# Tuning a minibinder against a Fusarium CFEM protein

The target is a CFEM domain-containing protein from Fusarium.

Target sequence: MKVSAFLSSVAVTLASIGSANAATPLCAITCFTAVMNHEAAKTCTEANMFLCMCKIKALTLAYRDCACSSCLTPQSKLDAIATGKDICNQYQAPVAWLPDTCPA

Starting binder sequence: PEMARRGQRRFRRIQASTKPAKEIYRDAQELLEDVLRLIAALKAKGDLSADEELELRMLLELAQQFFQFYVDVNKADYKKNN

Modelled complex:
């Protein structure tokens, strides 16, 4: 199956996580790209960088720290952390140890 | 808004790609970083023209759509390899 046909099937599957009711804040997207350029990402052996973000604690913490420093509002900080945790749940690599809120 | 249309064309090429997932991820990351860089430059400029406002709006939409696609591709590839 070609990627485009496969994407149609995948898009239906992911509608429940990327639903129209929950928009990913721009700062969360920025933080995912920052994680992918982080020094600890060099130890990633997965082709899937999101899985590495979930499995490598340094990357998980870097994502949360980025969200807490870069997102402008308290709600966007919470939304960004929730987005990262939700993505890890989708990969069956949950990060329950990661706090839902920014450090004091 | 020339940069946003270029980004949309790159996005369409990535969607249609039959490359191995690892190569798709690299192309996808480069596009997303380029789009975010363009967004940051427009936001830093301030006092945007009507064309620049449209460009910014289109780039913001592209970043969201592309990020979701990037998540979807990574998830599908993980299932195939595991």
């Amino acid at each position: 199956m070609k990627v485009s046909a496969f994407l149609s099937s995948v898009a239906v599957t992911l509608a429940s996580i990327g639903s129209a009711n929950a928009a990913t804040p721009l700062c969360a997207i920025t933080c995912f790209t920052a994680v992918m350029n982080h020094e600890a990402a060099k130890t990633c052996t997965e082709a899937n960088m999101f899985l590495c973000m979930c499995k490598i604690k340094a990357l998980t913490l870097a994502y949360r720290d980025c969200a807490c420093s870069s997102c402008l509002t308290p709600q966007s900080k919470l939304d960004a952390i929730a987005t990262g945790k939700d993505i890890c749940n989708q990969y069956q690599a949950p990060v329950a140890w990661l706090p839902d809120t920014c450090p004091a | 808004p020339e940069m946003a249309r270029r980004g949309q064309r790159r996005f369409r090429r990535i969607q249609a790609s039959t490359k191995p997932a690892k190569e798709i991820y690299r192309d996808a990351q480069e596009l997303l970083e380029d789009v975010l860089r363009l967004i940051a430059a427009l936001k830093a400029k301030g006092d945007l023209s009507a064309d620049e406002e449209l460009e910014l709006r289109m780039l913001l939409e592209l970043a969201q759509q592309f990020f979701q696609f990037y998540v979807d591709v990574n998830k599908a590839d993980y299932k195939k390899n595991n």

All structures and binding effects here are a structure prediction model's presumably reasonable estimates, not measurements.

## 1. Q29F, Y70M and N74D

Binder Q29 touches target M36, Y70 touches target M36 and F50, and N74 meets target N48, F50 and Y91. What happens with Q29F, Y70M and N74D?

Prediction: Computed affinity is about unchanged, and the starting sequence remains the working design. The binder shifts: F29 adds target T33, D74 hydrogen-bonds to target F50's backbone, and M70 loses target M36. Gains and losses may cancel.

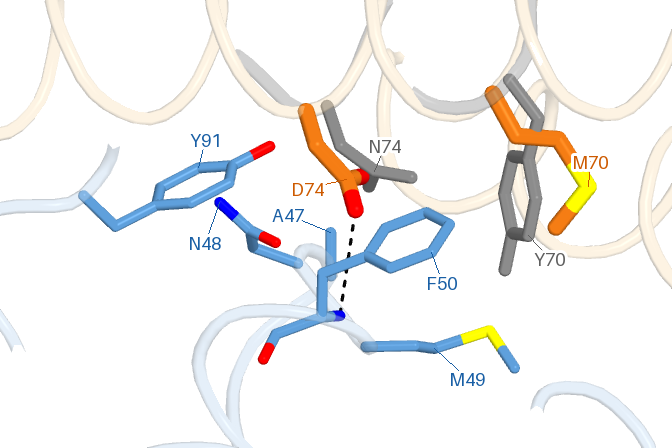
N74D and Y70M near target N48, F50 and Y91, with the old binder overlaid on the new pose (old side chains gray, new orange, target blue). Throughout, dashed lines are the polar contacts of just the one model drawn; some don't hold up in repeat predictions, and the text doesn't count them.

## 2. L32V, Y70F and A76M

Binder L32 rests against target I29 and T33, Y70 meets target M36 and F50, and A76 grazes target F6. How do L32V, Y70F and A76M fare?

Prediction: The set is computed to be unfavorable and is dropped. The model cannot place this binder reliably, so contacts offer no explanation.

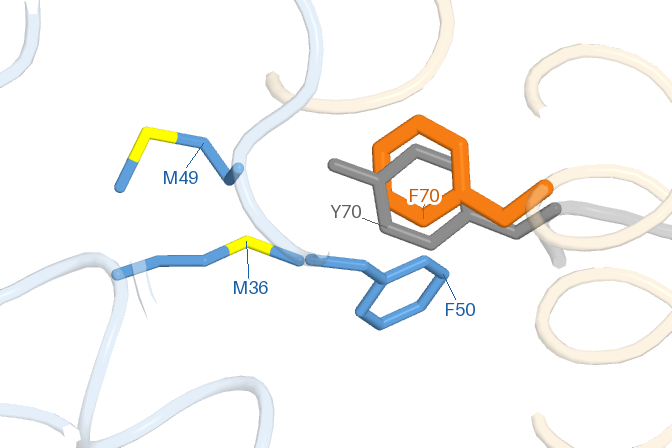
Y70F beside target M36, M49 and F50.

## 3. A63G, F67A and D77I

On binder helix 3, F67 sits among target T24, I29, F32, F50 and I87, while A63 skims target I29 and D77 skims target A47. What follows from A63G, F67A and D77I?

Prediction: Modelled affinity decreases sharply, so the working design stands. No dependable bound arrangement emerges. Removing the ring from its hydrophobic cluster is a plausible cause, though glycine may also destabilize the helix.

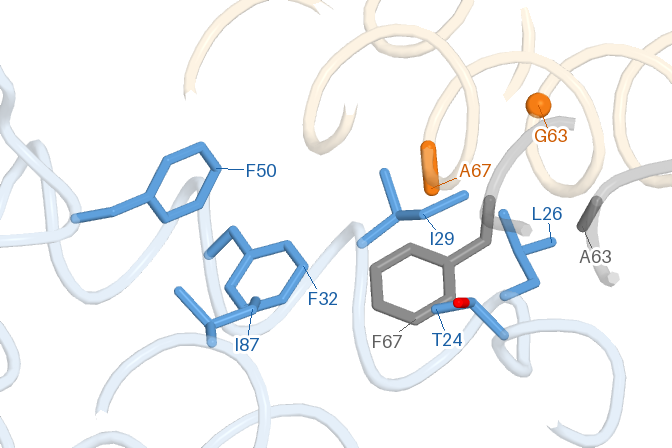
F67A and A63G with target T24, I29, F32, F50 and I87.

## 4. N74D and K75L

Late in binder helix 3, N74 contacts target N48, F50 and Y91, and K75 lies against target Q90 and Y91. What do N74D and K75L do?

Prediction: This variant is far more likely to bind, by the model, and becomes the working design. Binder D74 adds hydrogen bonds to target N48 and Y91, and binder D77 gains one to N48. L75 keeps lysine's partners. The polar network may help, as may leucine beside an aromatic ring, but neither replacement is tested alone.

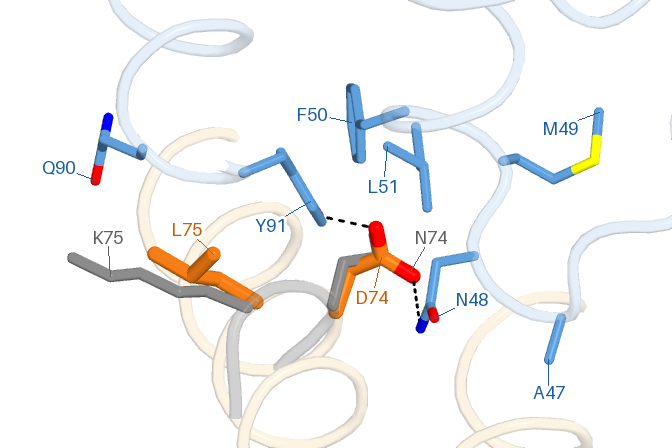
N74D and K75L with target N48, F50, Q90 and Y91.

## 5. Y25I, Q64L and F67T

Binder Y25 now hydrogen-bonds to target N48, Q64 bonds to target T24's backbone, and F67 occupies the hydrophobic cluster. How does the model judge Y25I, Q64L and F67T?

Prediction: The combination is computed to be strongly unfavorable and is set aside. In a shifted pose, I25 has no lasting partner and T67 only brushes the cluster. L64 reaches target I17, T24, L26 and I29 but lacks the hydrogen bond. Its packing probably cannot offset these losses.

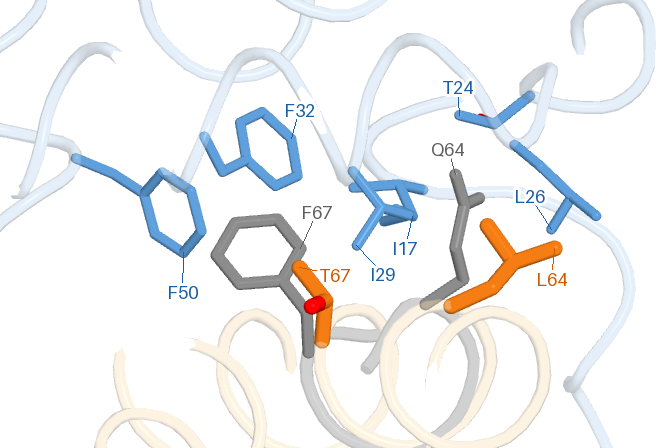
Q64L and F67T near target T24, I29 and F32, with the old binder overlaid on the new pose.

## 6. Y25F

Y25, on binder helix 2, hydrogen-bonds to target N48. What if Y25F removes just its hydroxyl?

Prediction: Expected affinity decreases, and the working design keeps tyrosine. F25 only grazes target A47 and N48, apparently giving up a hydrogen bond without finding a hydrophobic seat in this setting.

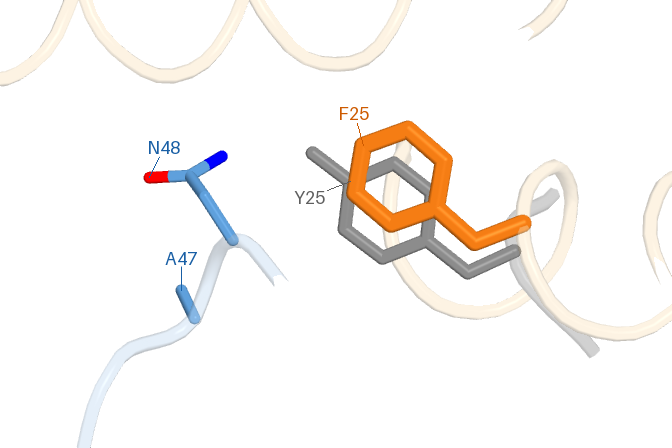
Y25F beside target A47 and N48.

## 7. D74L and Y78A

Binder D74 hydrogen-bonds to target N48 and Y91, while Y78 leans on target N48, L51 and Y91. Where do D74L and Y78A lead?

Prediction: By the model, binding is much less likely, and neither replacement is kept. The binder moves. L74 still packs but makes no hydrogen bonds to the target, A78 reaches only target Y91, and binder D77 releases target N48. Lost polarity and lost bulk could both contribute.

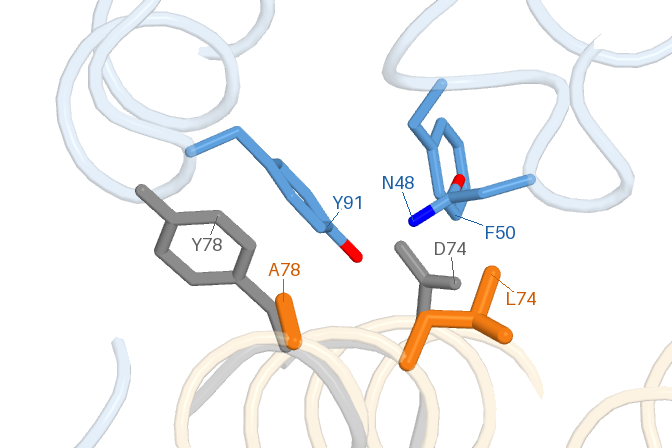
D74L and Y78A near target N48, F50 and Y91, with the old binder overlaid on the new pose.

## 8. Y25F, Q29F and Y70M

Binder Y25 bonds to target N48, Q29 touches target M36, and Y70 touches target F50. What comes of combining Y25F, Q29F and Y70M?

Prediction: Computed affinity increases greatly, and all three enter the working design. F25 settles against target M36, M49 and F50, F29 covers target T33, M36 and N37, and M70 meets target M36.

Y25F alone is unfavorable in step 6, and the other two belong to the neutral set in step 1. This suggests cooperation: together they surround the target's methionine with nonpolar side chains, which may repay the lost hydrogen bond.

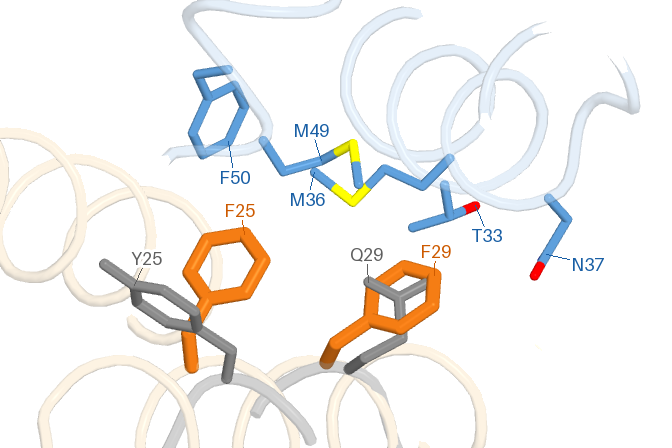
Y25F and Q29F near target T33, M36, M49 and F50, with the old binder overlaid on the new pose.

## 9. L32W

L32, on binder helix 2, lies against target I29 and T33. How does the site respond to L32W?

Prediction: The replacement is computed to be highly unfavorable, so leucine stays. W32 adds target F32, but binder I39 loses target L26 and binder M70 loses target M36. The bulky ring may wedge neighboring surfaces apart.

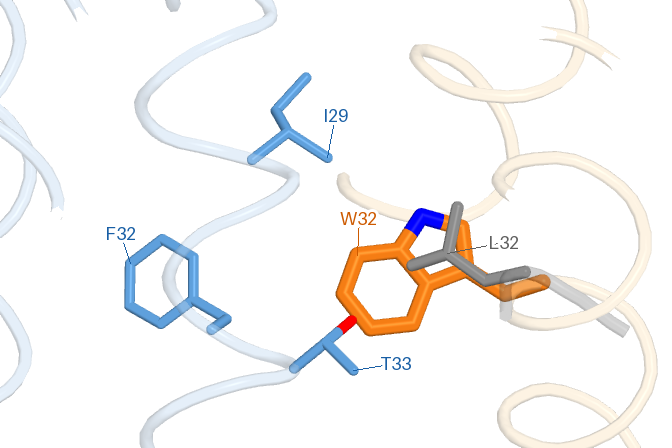
L32W with target I29, F32 and T33.

## 10. F67Y and L75V

Binder F67 fills the hydrophobic cluster, and L75 contacts target Q90 and Y91. What is the effect of F67Y and L75V?

Prediction: The model finds this variant less likely to bind, and it is discarded. Y67 loses target F32, while V75 loses the backbone hydrogen bond to target Y91. A hydroxyl may suit the cluster poorly, and valine tends to fit helices less well than leucine.

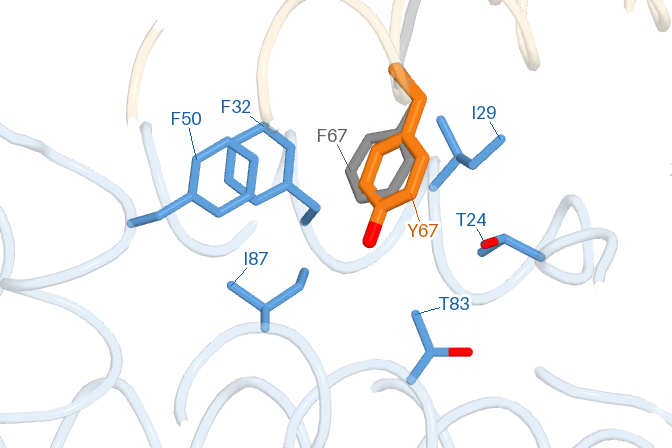
F67Y among target T24, I29, F32, F50 and I87.

## 11. F25Y and Q68T

Binder F25 nestles against target M36, M49 and F50, whereas Q68 hardly reaches target N21. What about F25Y with Q68T?

Prediction: Modelled affinity decreases steeply, leaving the working design as it is. Binder Y25 and M70 both lose target M36, and T68 has no consistent partner. The hydroxyl probably disturbs the nonpolar group formed in step 8, although Q68T could share responsibility.

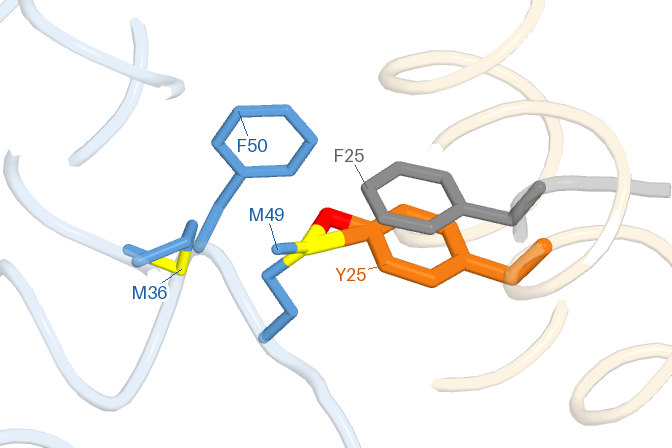
F25Y with target M36, M49 and F50.

## 12. M70I and L75H

Binder M70 touches target M36, and L75 rests on target Q90 and Y91. How do M70I and L75H compare?

Prediction: This pair is computed to be unfavorable and is not adopted. I70 trades target M36 for F50. H75 gains a hydrogen bond to target Q90's backbone, but binder Y78 loses target N48. The extra bond seemingly fails to compensate for the altered packing.

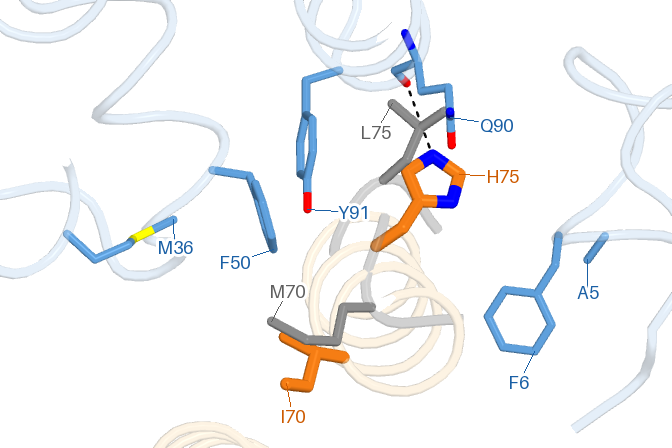
L75H and M70I with target M36, F50, Q90 and Y91.

## 13. Y78G

Near the end of binder helix 3, Y78 covers target N48, L51 and Y91. What does Y78G change?

Prediction: Binding becomes far less likely in the model, so tyrosine is retained. G78 scarcely meets target N48, and binder D74 and D77 lose their hydrogen bonds to that residue. The ring likely supports this polar network, and glycine may also loosen the helix.

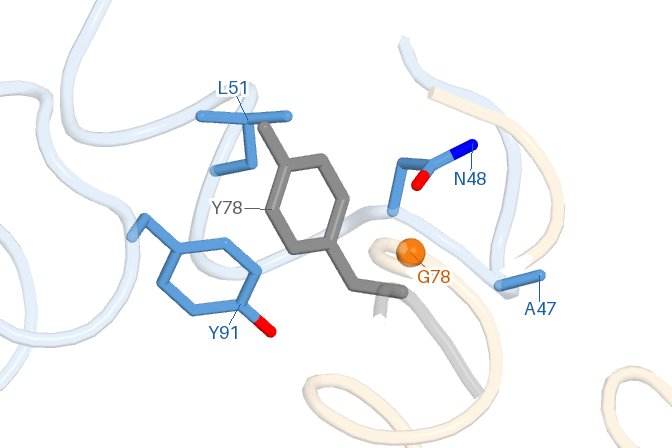
Y78G beside target N48, L51 and Y91.

## 14. Q64S and D74M

Binder Q64 hydrogen-bonds to target T24's backbone. Binder D74 bonds to target N48, Y91 and the backbone of M49 and F50. What results from Q64S and D74M?

Prediction: Expected affinity decreases, and both replacements are dropped. S64 merely skims target I29, while M74 retains packing but, of its hydrogen bonds, only the backbone one to target N48. Serine is probably too short, and methionine cannot reproduce a carboxylate's bonding.

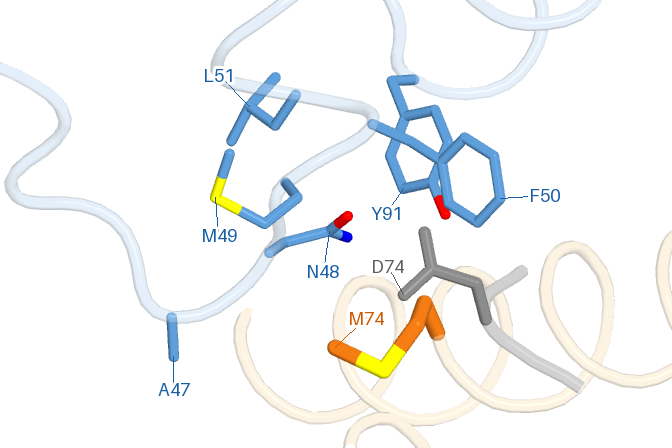
D74M with target N48, M49, F50 and Y91.

## 15. F66I

F66, on binder helix 3, makes no persistent contact with the target. What does the model make of F66I?

Prediction: The replacement is computed to be favorable and joins the working design. I66 also lacks a regular target partner, so contacts do not explain the gain. An effect on the binder's own packing is possible.

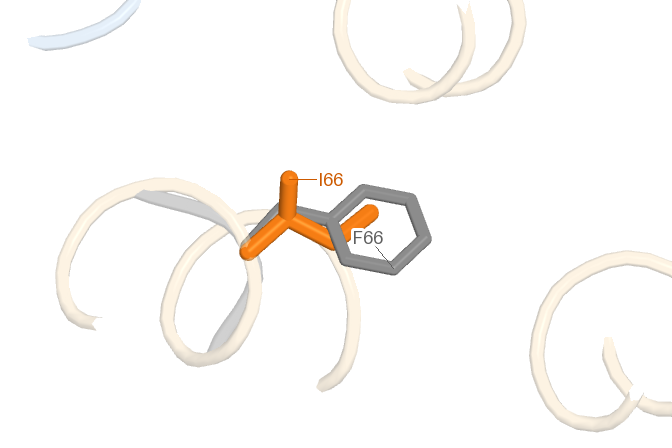
F66I, with no target residue near enough to draw.

## 16. F29A, Q64H and F67V

Binder F29 touches target T33 and M36, Q64 contacts target T24 and I29, and F67 sits in the hydrophobic cluster. How do F29A, Q64H and F67V turn out?

Prediction: There is a large decrease in computed affinity, and the working design is kept. The pose changes, with H64 preserving glutamine's contacts. A29 retains only target M36, and V67 only target I29 and F32, so the missing rings are the likelier cause.

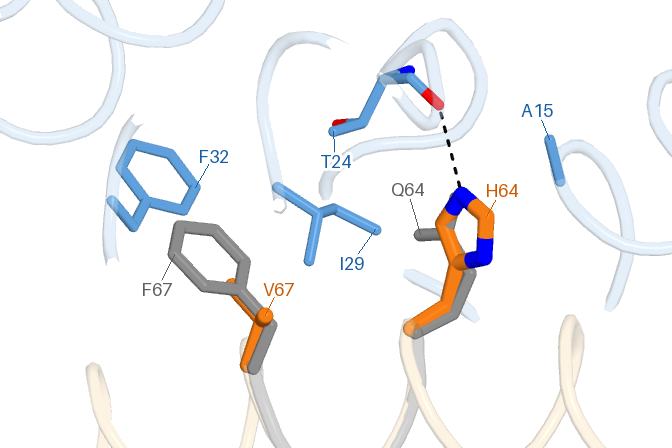
F67V and Q64H near target T24, I29 and F32, with the old binder overlaid on the new pose.

## What this target wants

The best design carries Y25F, Q29F, F66I, Y70M, N74D and K75L, and is predicted to be far more likely to bind than the start.

Final sequence: PEMARRGQRRFRRIQASTKPAKEIFRDAFELLEDVLRLIAALKAKGDLSADEELELRMLLELAQQIFQFMVDVDLADYKKNN

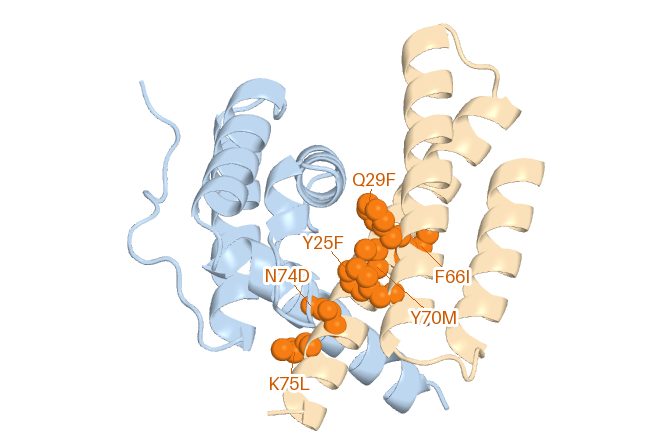
The final complex, with the target pale blue, the binder pale orange and side chains that differ from the start as orange spheres.

The predictions favor a broad nonpolar face across binder helices 2 and 3. Phenylalanine at 67 fills the cluster around target I29, F32, F50 and I87. Binder F25, F29 and M70 are favored as a group around target M36, with a moderately sized leucine at 32 against target I29 and T33.

The favored designs flank this face with hydrogen bonds. Binder Q64 reaches target T24's backbone, while binder D74 and D77 engage the target loop at N48. Leucine at 75 and a large aromatic residue at 78 lie against target Y91.

The predictions argue against tryptophan at binder position 32 and glycine at 78. Less certainly, because these replacements come in combinations, they disfavor small side chains at 67, nonpolar ones at 74, and a hydroxyl at 25 once its nonpolar partners are in place.